# Reading the surface of a GrpB family protein with a minibinder

A loop tyrosine, followed directly by a glycine and an isoleucine, is the landmark of this site on a bacterial GrpB family protein. A 66-residue minibinder lays its second and third helices against that loop, while its C-terminal end reaches toward a neighbouring set of aromatic and basic side chains.

Target sequence: MNVIVVAHDPRWARDFERESEALHAALDTPPVAVHHIGSTAIAGILAKPVVDLLGVVADLDRIDRCSATMRGLGYEVMGPYGIEGRRYFRKSGADGRRTHHLHVFAAGSPQIERHLAFRDYLREHPSKAAEYSALKARLAADGASMDAYIEAKAPFIAATDALAVDWYRRRDCRGSAGTSPG

Starting binder: SLLESYKKYLSIKDPNDKRSYKLYIEVEMLRRAYDYYKERDPEYGAFLKFLAEKVQDYLLLHEFGQ

This is the structural model for those sequences.
């Protein structure tokens, strides 16, 4: 019942790369992009050792046609699983422990920006990342259930999402705005 | 069906997966209620949509490793 988090492991990035390559090799219509997201994509943050992947497709029908292939790669095919506009896939190792989550969205989904912004913001703001990691450490040390852990993290995540998206959009505009004084 | 979803819920052994699946059922129940009320009682429908979005947010946090 208690949440388990571990120190950042650089092998997670290599695991992500291997999984991304496997997806691209196996799918007839591979995603336009595959990104490493979540806490395992951010050095300096405690994380559950489950690699989150964000796949971007031209349209969701393309990935829907690939369910058999996804199962062949060891994924459970979850459909939207309560999140409109998502296709969700989960993978576990031989010991039954979860190893990968794949979240697929169509290009243009605000979920894509949200998750990339969160990752990039915390990568670029180590003090904020350390603050988040300390929150997780306290919750784990206190023996928090998963529900308590999520509830306690939710305000931090919501506040950080807002900062991250605003920062992310300004960063994207700086290249264009920096060429125009008006 | 909702009954089949409940039977699935009962069969899940991992506590985290079981909690996640319960949130999923809750989102689906609220969406069905919203669909029923959105034309019949728009104010109550708006409330149901608000609740569904809140449960959806928790489900998202549960299934993303943020």
């Amino acid at each position: 019942m208690n949440v388990i988090v571990v120190a950042h492991d650089p092998r997670w990035a290599r695991d992500f790369e291997r999984e991304s390559e496997a997806l691209h090799a196996a799918l007839d219509t591979p995603p336009v992009a595959v990104h490493h997201i979540g806490s395992t994509a951010i050095a300096g943050i405690l994380a559950k050792p489950v690699v989150d992947l964000l796949g971007v497709v031209a349209d969701l029908d393309r990935i829907d046609r690939c369910s058999a292939t996804m199962r062949g790669l060891g994924y459970e095919v979850m459909g939207p699983y309560g999140i409109e506009g998502r296709r969700y896939f989960r993978k576990s190792g031989a010991d039954g422990r979860r190893t990968h989550h794949l979240h697929v969205f169509a290009a243009g989904s605000p979920q894509i920006e949200r998750h990339l912004a969160f990752r990039d913001y915390l990568r670029e703001h180590p003090s904020k990342a350390a603050e988040y990691s300390a929150l997780k450490a306290r919750l784990a040390a206190d023996g928090a259930s998963m529900d308590a852990y999520i509830e306690a993290k939710a305000p931090f995540i919501a506040a950080t999402d807002a900062l991250a998206v605003d920062w992310y959009r300004r960063r994207d505009c700086r290249g264009s705005a920096g060429t125009s004084p008006g | 069906s909702l009954l089949e979803s409940y039977k699935k819920y009962l069969s899940i052994k991992d506590p985290n997966d079981k909690r996640s699946y319960k949130l999923y059922i809750e989102v689906e129940m609220l969406r069905r209620a919203y669909d029923y009320y959105k034309e019949r009682d728009p104010e109550y429908g708006a409330f149901l949509k608000f609740l569904a979005e809140k449960v959806q947010d928790y489900l998202l946090l549960h299934e993303f490793g943020q």

All structures and changes in binding described here are computed, and none has been checked by experiment. Each mutant in this ranked series is made from the running best and compared with it. Substitutions always refer to the binder.

## The tyrosine loop and the aromatic patch

The predicted verdict on L59I is an improvement. On the binder's third helix, L59 lies against target Y81 and G82, whereas isoleucine lies against G82 and I83. The binder shifts, giving up hydrogen bonds to target Y81 and G82. In exchange, binder Q56 bonds to the backbone of target E84, binder E63 pairs with target R86, and binder F64 reaches target F118. The β-branched side chain may help by reseating the whole helix. This mutant becomes the running best.

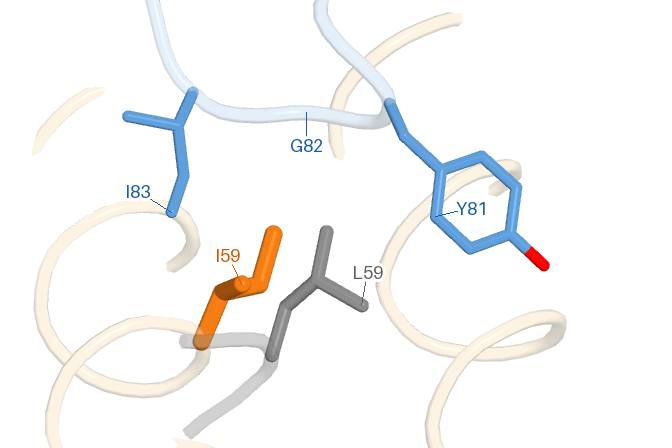
L59I beside target Y81, G82 and I83, with the old side chain gray, the new one orange and target residues blue. The close-ups each come from a single predicted structure, whose polar contacts are dashed; the text follows the consensus of the predictions, so the two can differ.

Under N16W/S20W/F64N, predicted binding is far worse. In the running best, binder N16 rests on target M146, binder S20 grazes target Y81, and binder F64 sits in a partly aromatic patch formed by target R114, H115, F118 and I157. The mutant cannot be placed reliably, so its contacts are unknown. Two bulky tryptophans could crowd the second helix's face, but this mutant cannot separate their effect from the loss of the phenyl ring.

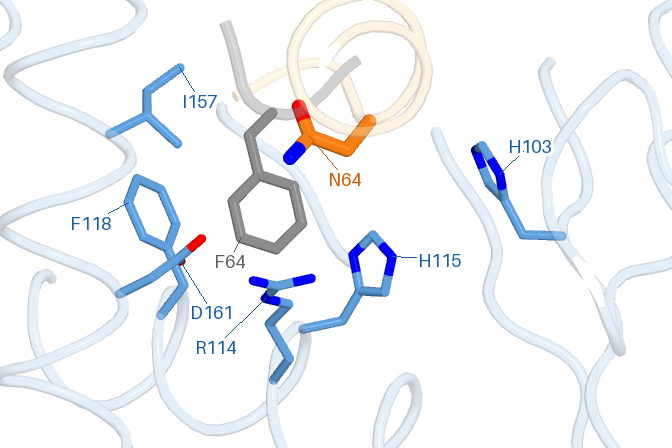
F64N among target H103, R114, H115, F118 and I157.

Here is what Y24L does to this binder: it sharply lowers predicted affinity. Leucine still touches target Y81, as the tyrosine does, but the distant binder F64 moves from target F118, Y132 and I157 toward H103 and F105. A broad, flat ring at position 24 may brace the binder against the loop in a way that a shorter, branched chain cannot. The tyrosine stays.

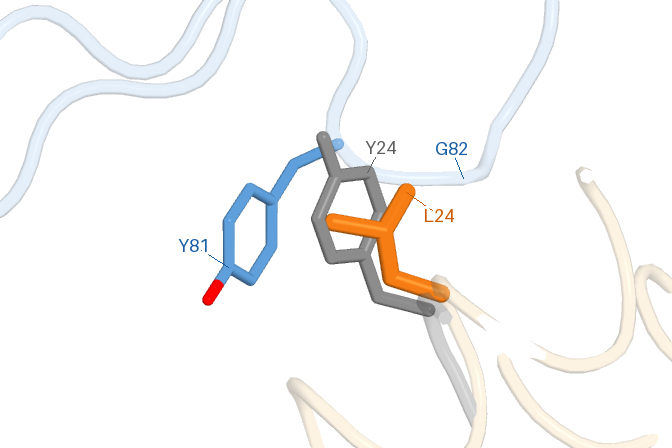
Y24L next to target Y81 and G82.

The mutant F64N comes out about level in predicted affinity. Asparagine gives up the ring's packing against target R114, H115, F118 and I157, along with a backbone hydrogen bond to target Y132. It bonds to target R86 instead, which may compensate. The substitution is not kept, but it suggests that the earlier triple mutant suffers from one or both tryptophans, or from the combination.

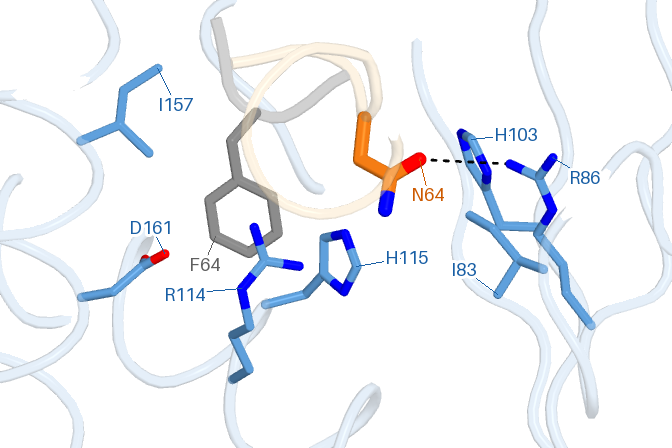
F64N with target R86, R114, H115 and I157.

## The charged rim and the binder's tail

In sum, R19K/R31K/E63R is a predicted setback. Binder K19 keeps the salt bridge to target D147 and adds one to E151, but binder K31 loses arginine's hold on target G82 and E84. Reversing the charge at binder position 63 swaps its partner from target R86 to D147, and the pose shifts. The new ion pairs apparently do not make up for the old ones, though no single substitution can be blamed.

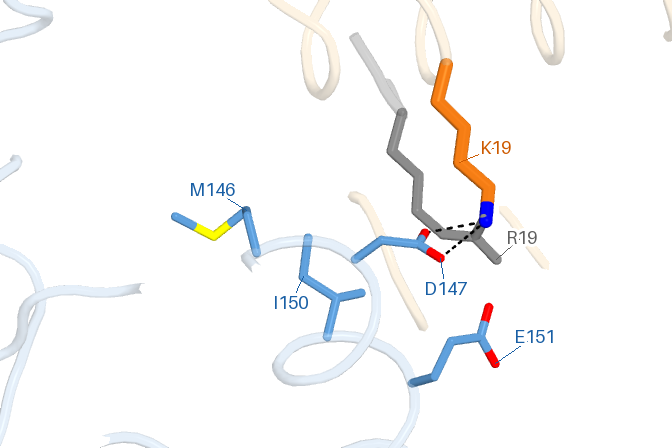
R19K near target M146, D147, I150 and E151.

With D14G/Y21S/R31V, modelled binding is far worse, and no dependable pose emerges. In the running best, binder D14 has no lasting target contact, binder Y21 leans on target Y81, and binder R31 engages the target's G82 backbone and E84 carboxylate. Serine lacks the ring and valine lacks the charge, so a weakened grip on the loop is plausible. Glycine might also loosen the binder's own loop.

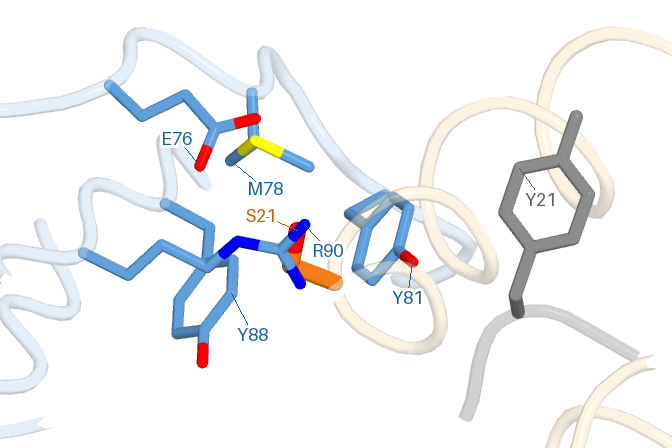
Y21S, laid onto the earlier design's pose, with target M78, Y81, Y88 and R90.

What D14G/E63K does is lower predicted affinity by a wide margin. This mutant also has no trustworthy placement. Lysine puts a positive charge where binder E63 pairs with target R86, so repulsion is a reasonable inference. Both mutants with a basic residue at 63 lose ground, but so do both with D14G, and neither change is tested alone.

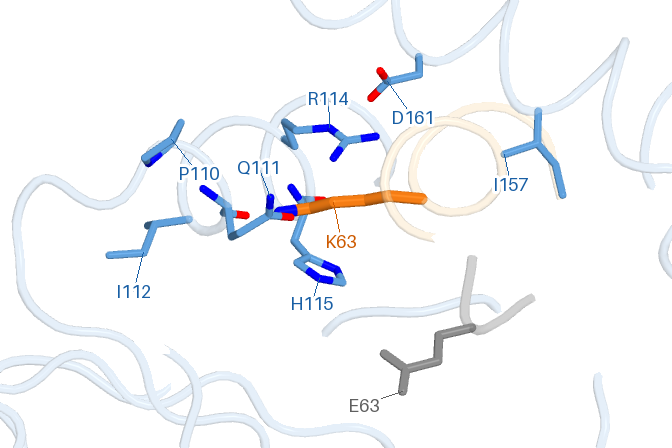
E63K, laid onto the earlier design's pose, with target Q111, R114, H115 and I157.

The mutant Y21F/Y24M/G65E brings a loss of predicted affinity. Binder F21 and M24 both maintain contact with target Y81, and the methionine also reaches G82. Binder G65 offers only a backbone hydrogen bond to target K153, while glutamate adds bonds to target S39 and Y132, a salt bridge to K136, and packing on F118, Y132 and I157. Binder F64 loses those last three partners, so the two neighbours may compete for space.

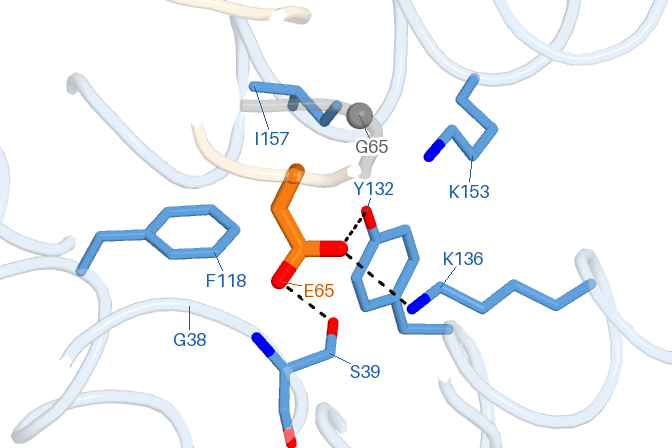
G65E among target S39, F118, Y132, K136, K153 and I157.

For G65E alone, the computed result is a setback. Glutamate again bonds to target S39 and Y132 and lies against F118 and I157, while binder R31 loses its hydrogen bond to target G82 and its packing on E84. Extra local contacts need not mean a better design. Partly burying a carboxylate costs hydration, and glycine may let the tail settle without disturbing the rest of the interface. The L59I mutant remains the running best.

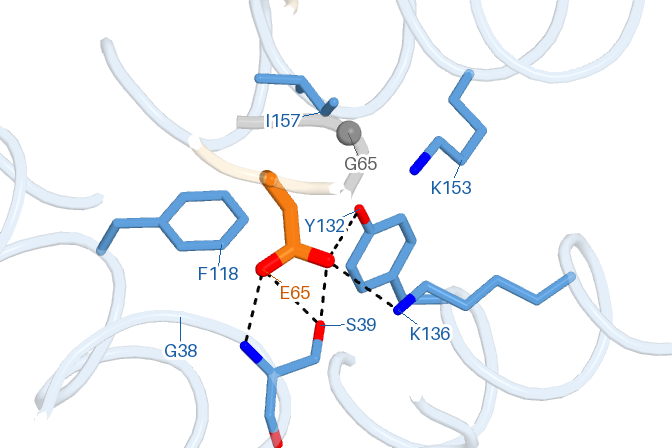
G65E with target S39, F118, Y132, K153 and I157.

## The helical flank and the loop's edge

Under Y58R/F64I, binding to the target is predicted to be better. Binder Y58 touches target I150 and hydrogen-bonds to E151, whereas arginine forms a salt bridge with that glutamate. Binder I64 retains packing on target R114, H115 and F118 but releases I157 and Y132. The tail adjusts, with the backbones of binder G65 and Q66 bonding to target Y132 and S39 respectively, although binder R19 loses target D147.

Charge pairing and a more compact hydrophobe could each contribute. Both substitutions are carried into the new running best.

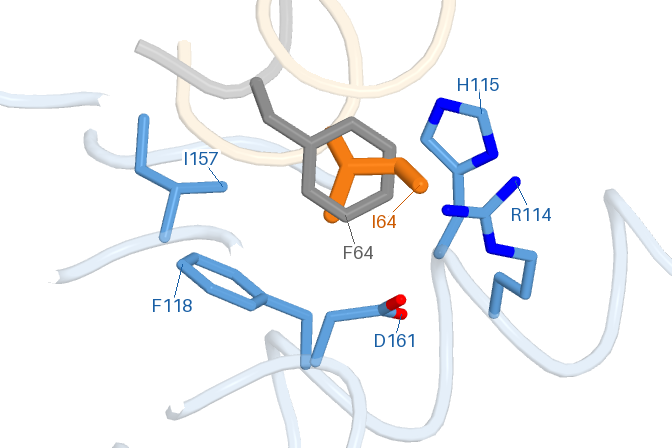
F64I against target R114, H115, F118 and I157.

Here is the effect of S20W/V27S: it greatly reduces predicted affinity. Despite its size, binder W20 only brushes target Y81, just as serine does. Binder V27 packs against target G82, a contact that serine scarcely maintains, and binder R31 loses both target G82 and E84. Since glycine leaves the target backbone exposed, a small nonpolar neighbour may be needed to cover it. The tryptophan is also suspect, having now appeared in two large predicted losses.

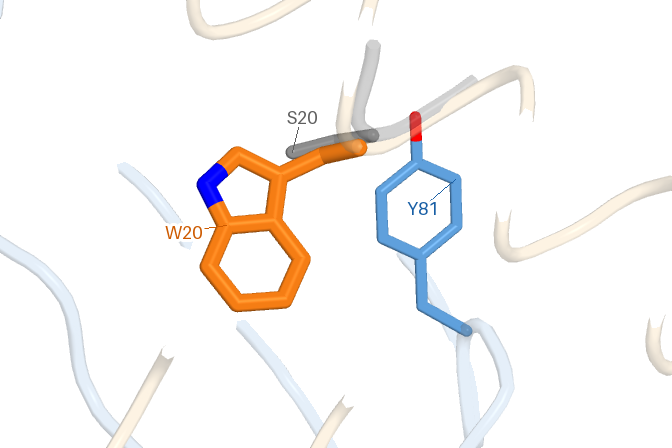
S20W beside target Y81.

The mutant R19M/E53N/R58K gives roughly equal predicted affinity. Binder R19 touches only target I150, while methionine spreads over M146, D147 and I150 as the pose shifts. Binder K58 preserves the salt bridge to target E151, and position 53 makes no stable contact with either side chain. Gains and losses elsewhere seem to cancel, and the running best is unchanged.

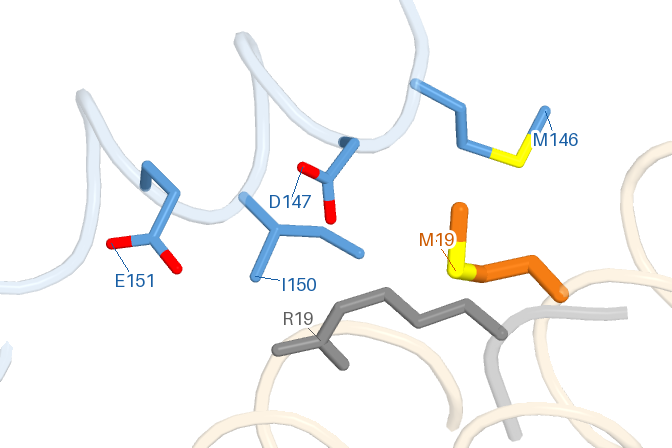
R19M with target M146, D147, I150 and E151.

Taken together, R19M/E53N/I59L is a predicted improvement. Binder M19 again covers target M146, D147 and I150, a partly nonpolar surface suited to its flexible chain, and binder N53 remains without a steady partner. The restored leucine touches target G82 and I83, as isoleucine does. In the shifted pose, binder K22 pairs with target D147 and binder D57 with target R114, while binder Y21 leaves target Y81.

This mutant differs from the preceding one at both 58 and 59, so the credit cannot be assigned. Given the earlier result for L59I, any preference at 59 may depend on its surroundings. All three substitutions enter the running best.

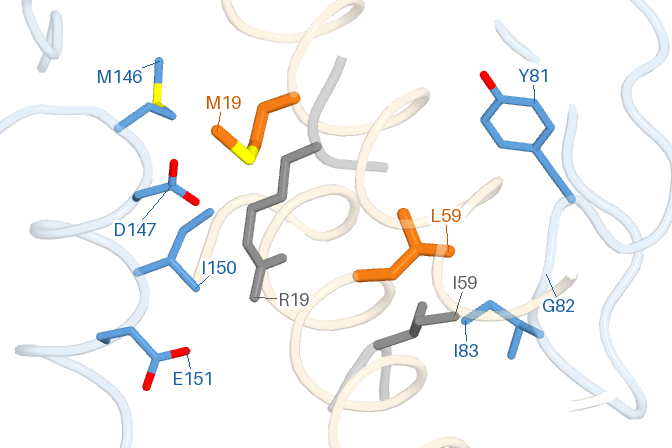
R19M and I59L with target Y81, G82, I83, M146, D147 and I150.

## The centre and periphery of the site

With L60W, computed binding is worse. Binder L60 fits among target I83, R86 and Q111. Tryptophan leaves R86, extends to target F105 and hydrogen-bonds to target H115. Meanwhile binder Q56, D57 and H62 lose their polar links to target E84, R114 and K48 respectively. The large indole seems to win its contacts at the expense of the rest of the helix, and leucine is retained.

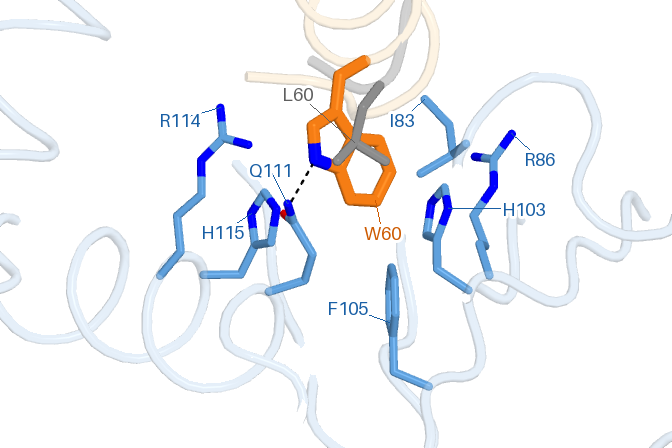
L60W among target I83, R86, F105, Q111 and H115.

What K18R/Y24D/G65A does to this binder is lower its expected affinity. Binder R18 reaches target M146, where lysine has no regular contact. Binder D24 still touches target Y81 but trades packing on G82 for a hydrogen bond to its backbone. Binder A65 adds packing on target F118 and I157 but lacks glycine's backbone-to-backbone bond with S39.

The pose shifts, and binder M19 slips off target M146 and D147. Positions 24 and 65 are each sensitive when changed alone, so either could be responsible. The mutant is set aside.

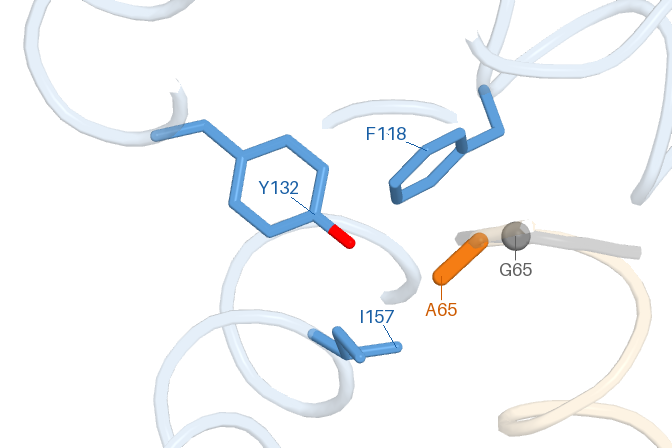
G65A, with the old binder laid onto the new pose, near target F118, Y132 and I157.

The mutant P15F shows little change in predicted affinity. Binder P15 rests on target M1, whereas phenylalanine only skims target N2 and M146. The ring apparently finds no pocket at this edge of the site, and the proline stays.

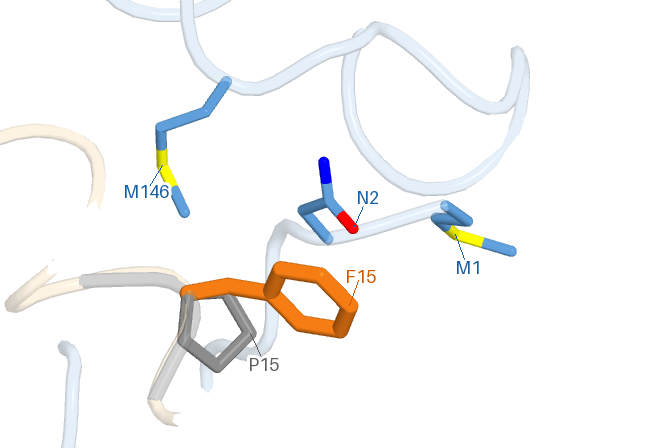
P15F near target M1, N2 and M146.

The predicted verdict on K49M is a neutral change. Neither side chain at this third-helix position holds a contact with the target. Binder Q56 loses its hydrogen bond to the backbone of target E84 at no evident cost, which suggests that this bond is dispensable. The substitution is not carried forward.

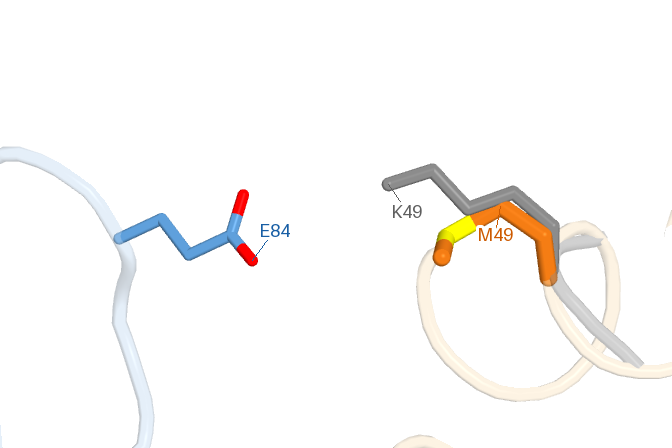
K49M shown with target E84.

Under L61D/Q66L, modelled binding is essentially unaffected. Binder D61 keeps leucine's contact with target I157 and pairs with target R114, but binder D57 loses that same partner. Binder L66 drops glutamine's hydrogen bond to target H115 and packs on F118 and I157, while its backbone still bonds to target Y132 and K136. One salt bridge seems simply to replace another, and the terminal residue appears to work largely through its backbone. The running best stands.

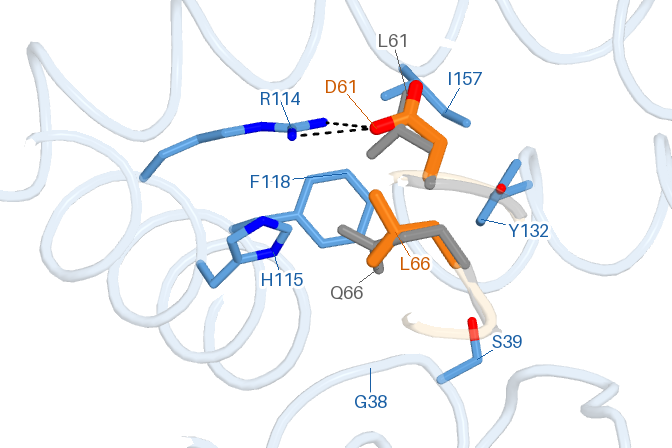
Q66L and L61D with target S39, R114, H115, F118, Y132 and I157.

## The interface as a whole

The best design overall is the one produced by R19M/E53N/I59L, and it is predicted to bind far better than the start. Because position 59 returns to leucine, its net substitutions are R19M/E53N/Y58R/F64I.

Final binder: SLLESYKKYLSIKDPNDKMSYKLYIEVEMLRRAYDYYKERDPEYGAFLKFLANKVQDRLLLHEIGQ

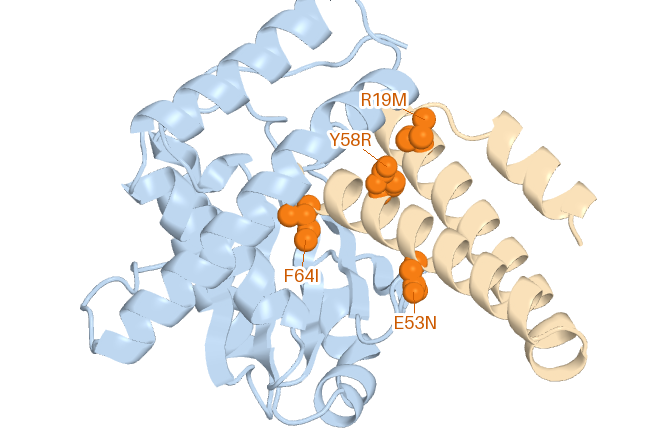
The whole final complex, with the target pale blue, the binder pale orange and side chains that differ from the start as orange spheres.

The predictions favor a binder that closely covers the target's loop from Y81 to E84. That means tyrosine at binder position 24, valine at 27, leucine or isoleucine at 59, and leucine at 60. Arginine at 31 engages both the loop's backbone and its glutamate.

Around this core, the favored designs match the target's charges, with a basic residue at binder position 58 facing target E151 and an acidic one at 63 facing target R86. The best also places methionine at 19 against target M146 and I150, and isoleucine at 64 beside target H115, although neither is tested alone. In the tail, glycine at 65 is preferred, with the backbone supplying hydrogen bonds to target S39, Y132 and K136. Binder positions 15, 49, 61 and 66 tolerate the changes tried.

The predictions disfavor replacing the ring at binder position 24, adding a side chain at 65, or putting tryptophan at 60. Less certainly, because these changes come only in combination, they also disfavor tryptophan at 20, glycine at 14, a positive charge at 63, and the loss of binder V27 or R31. On this target, a new contact appears worthwhile only when the rest of the interface can accommodate it.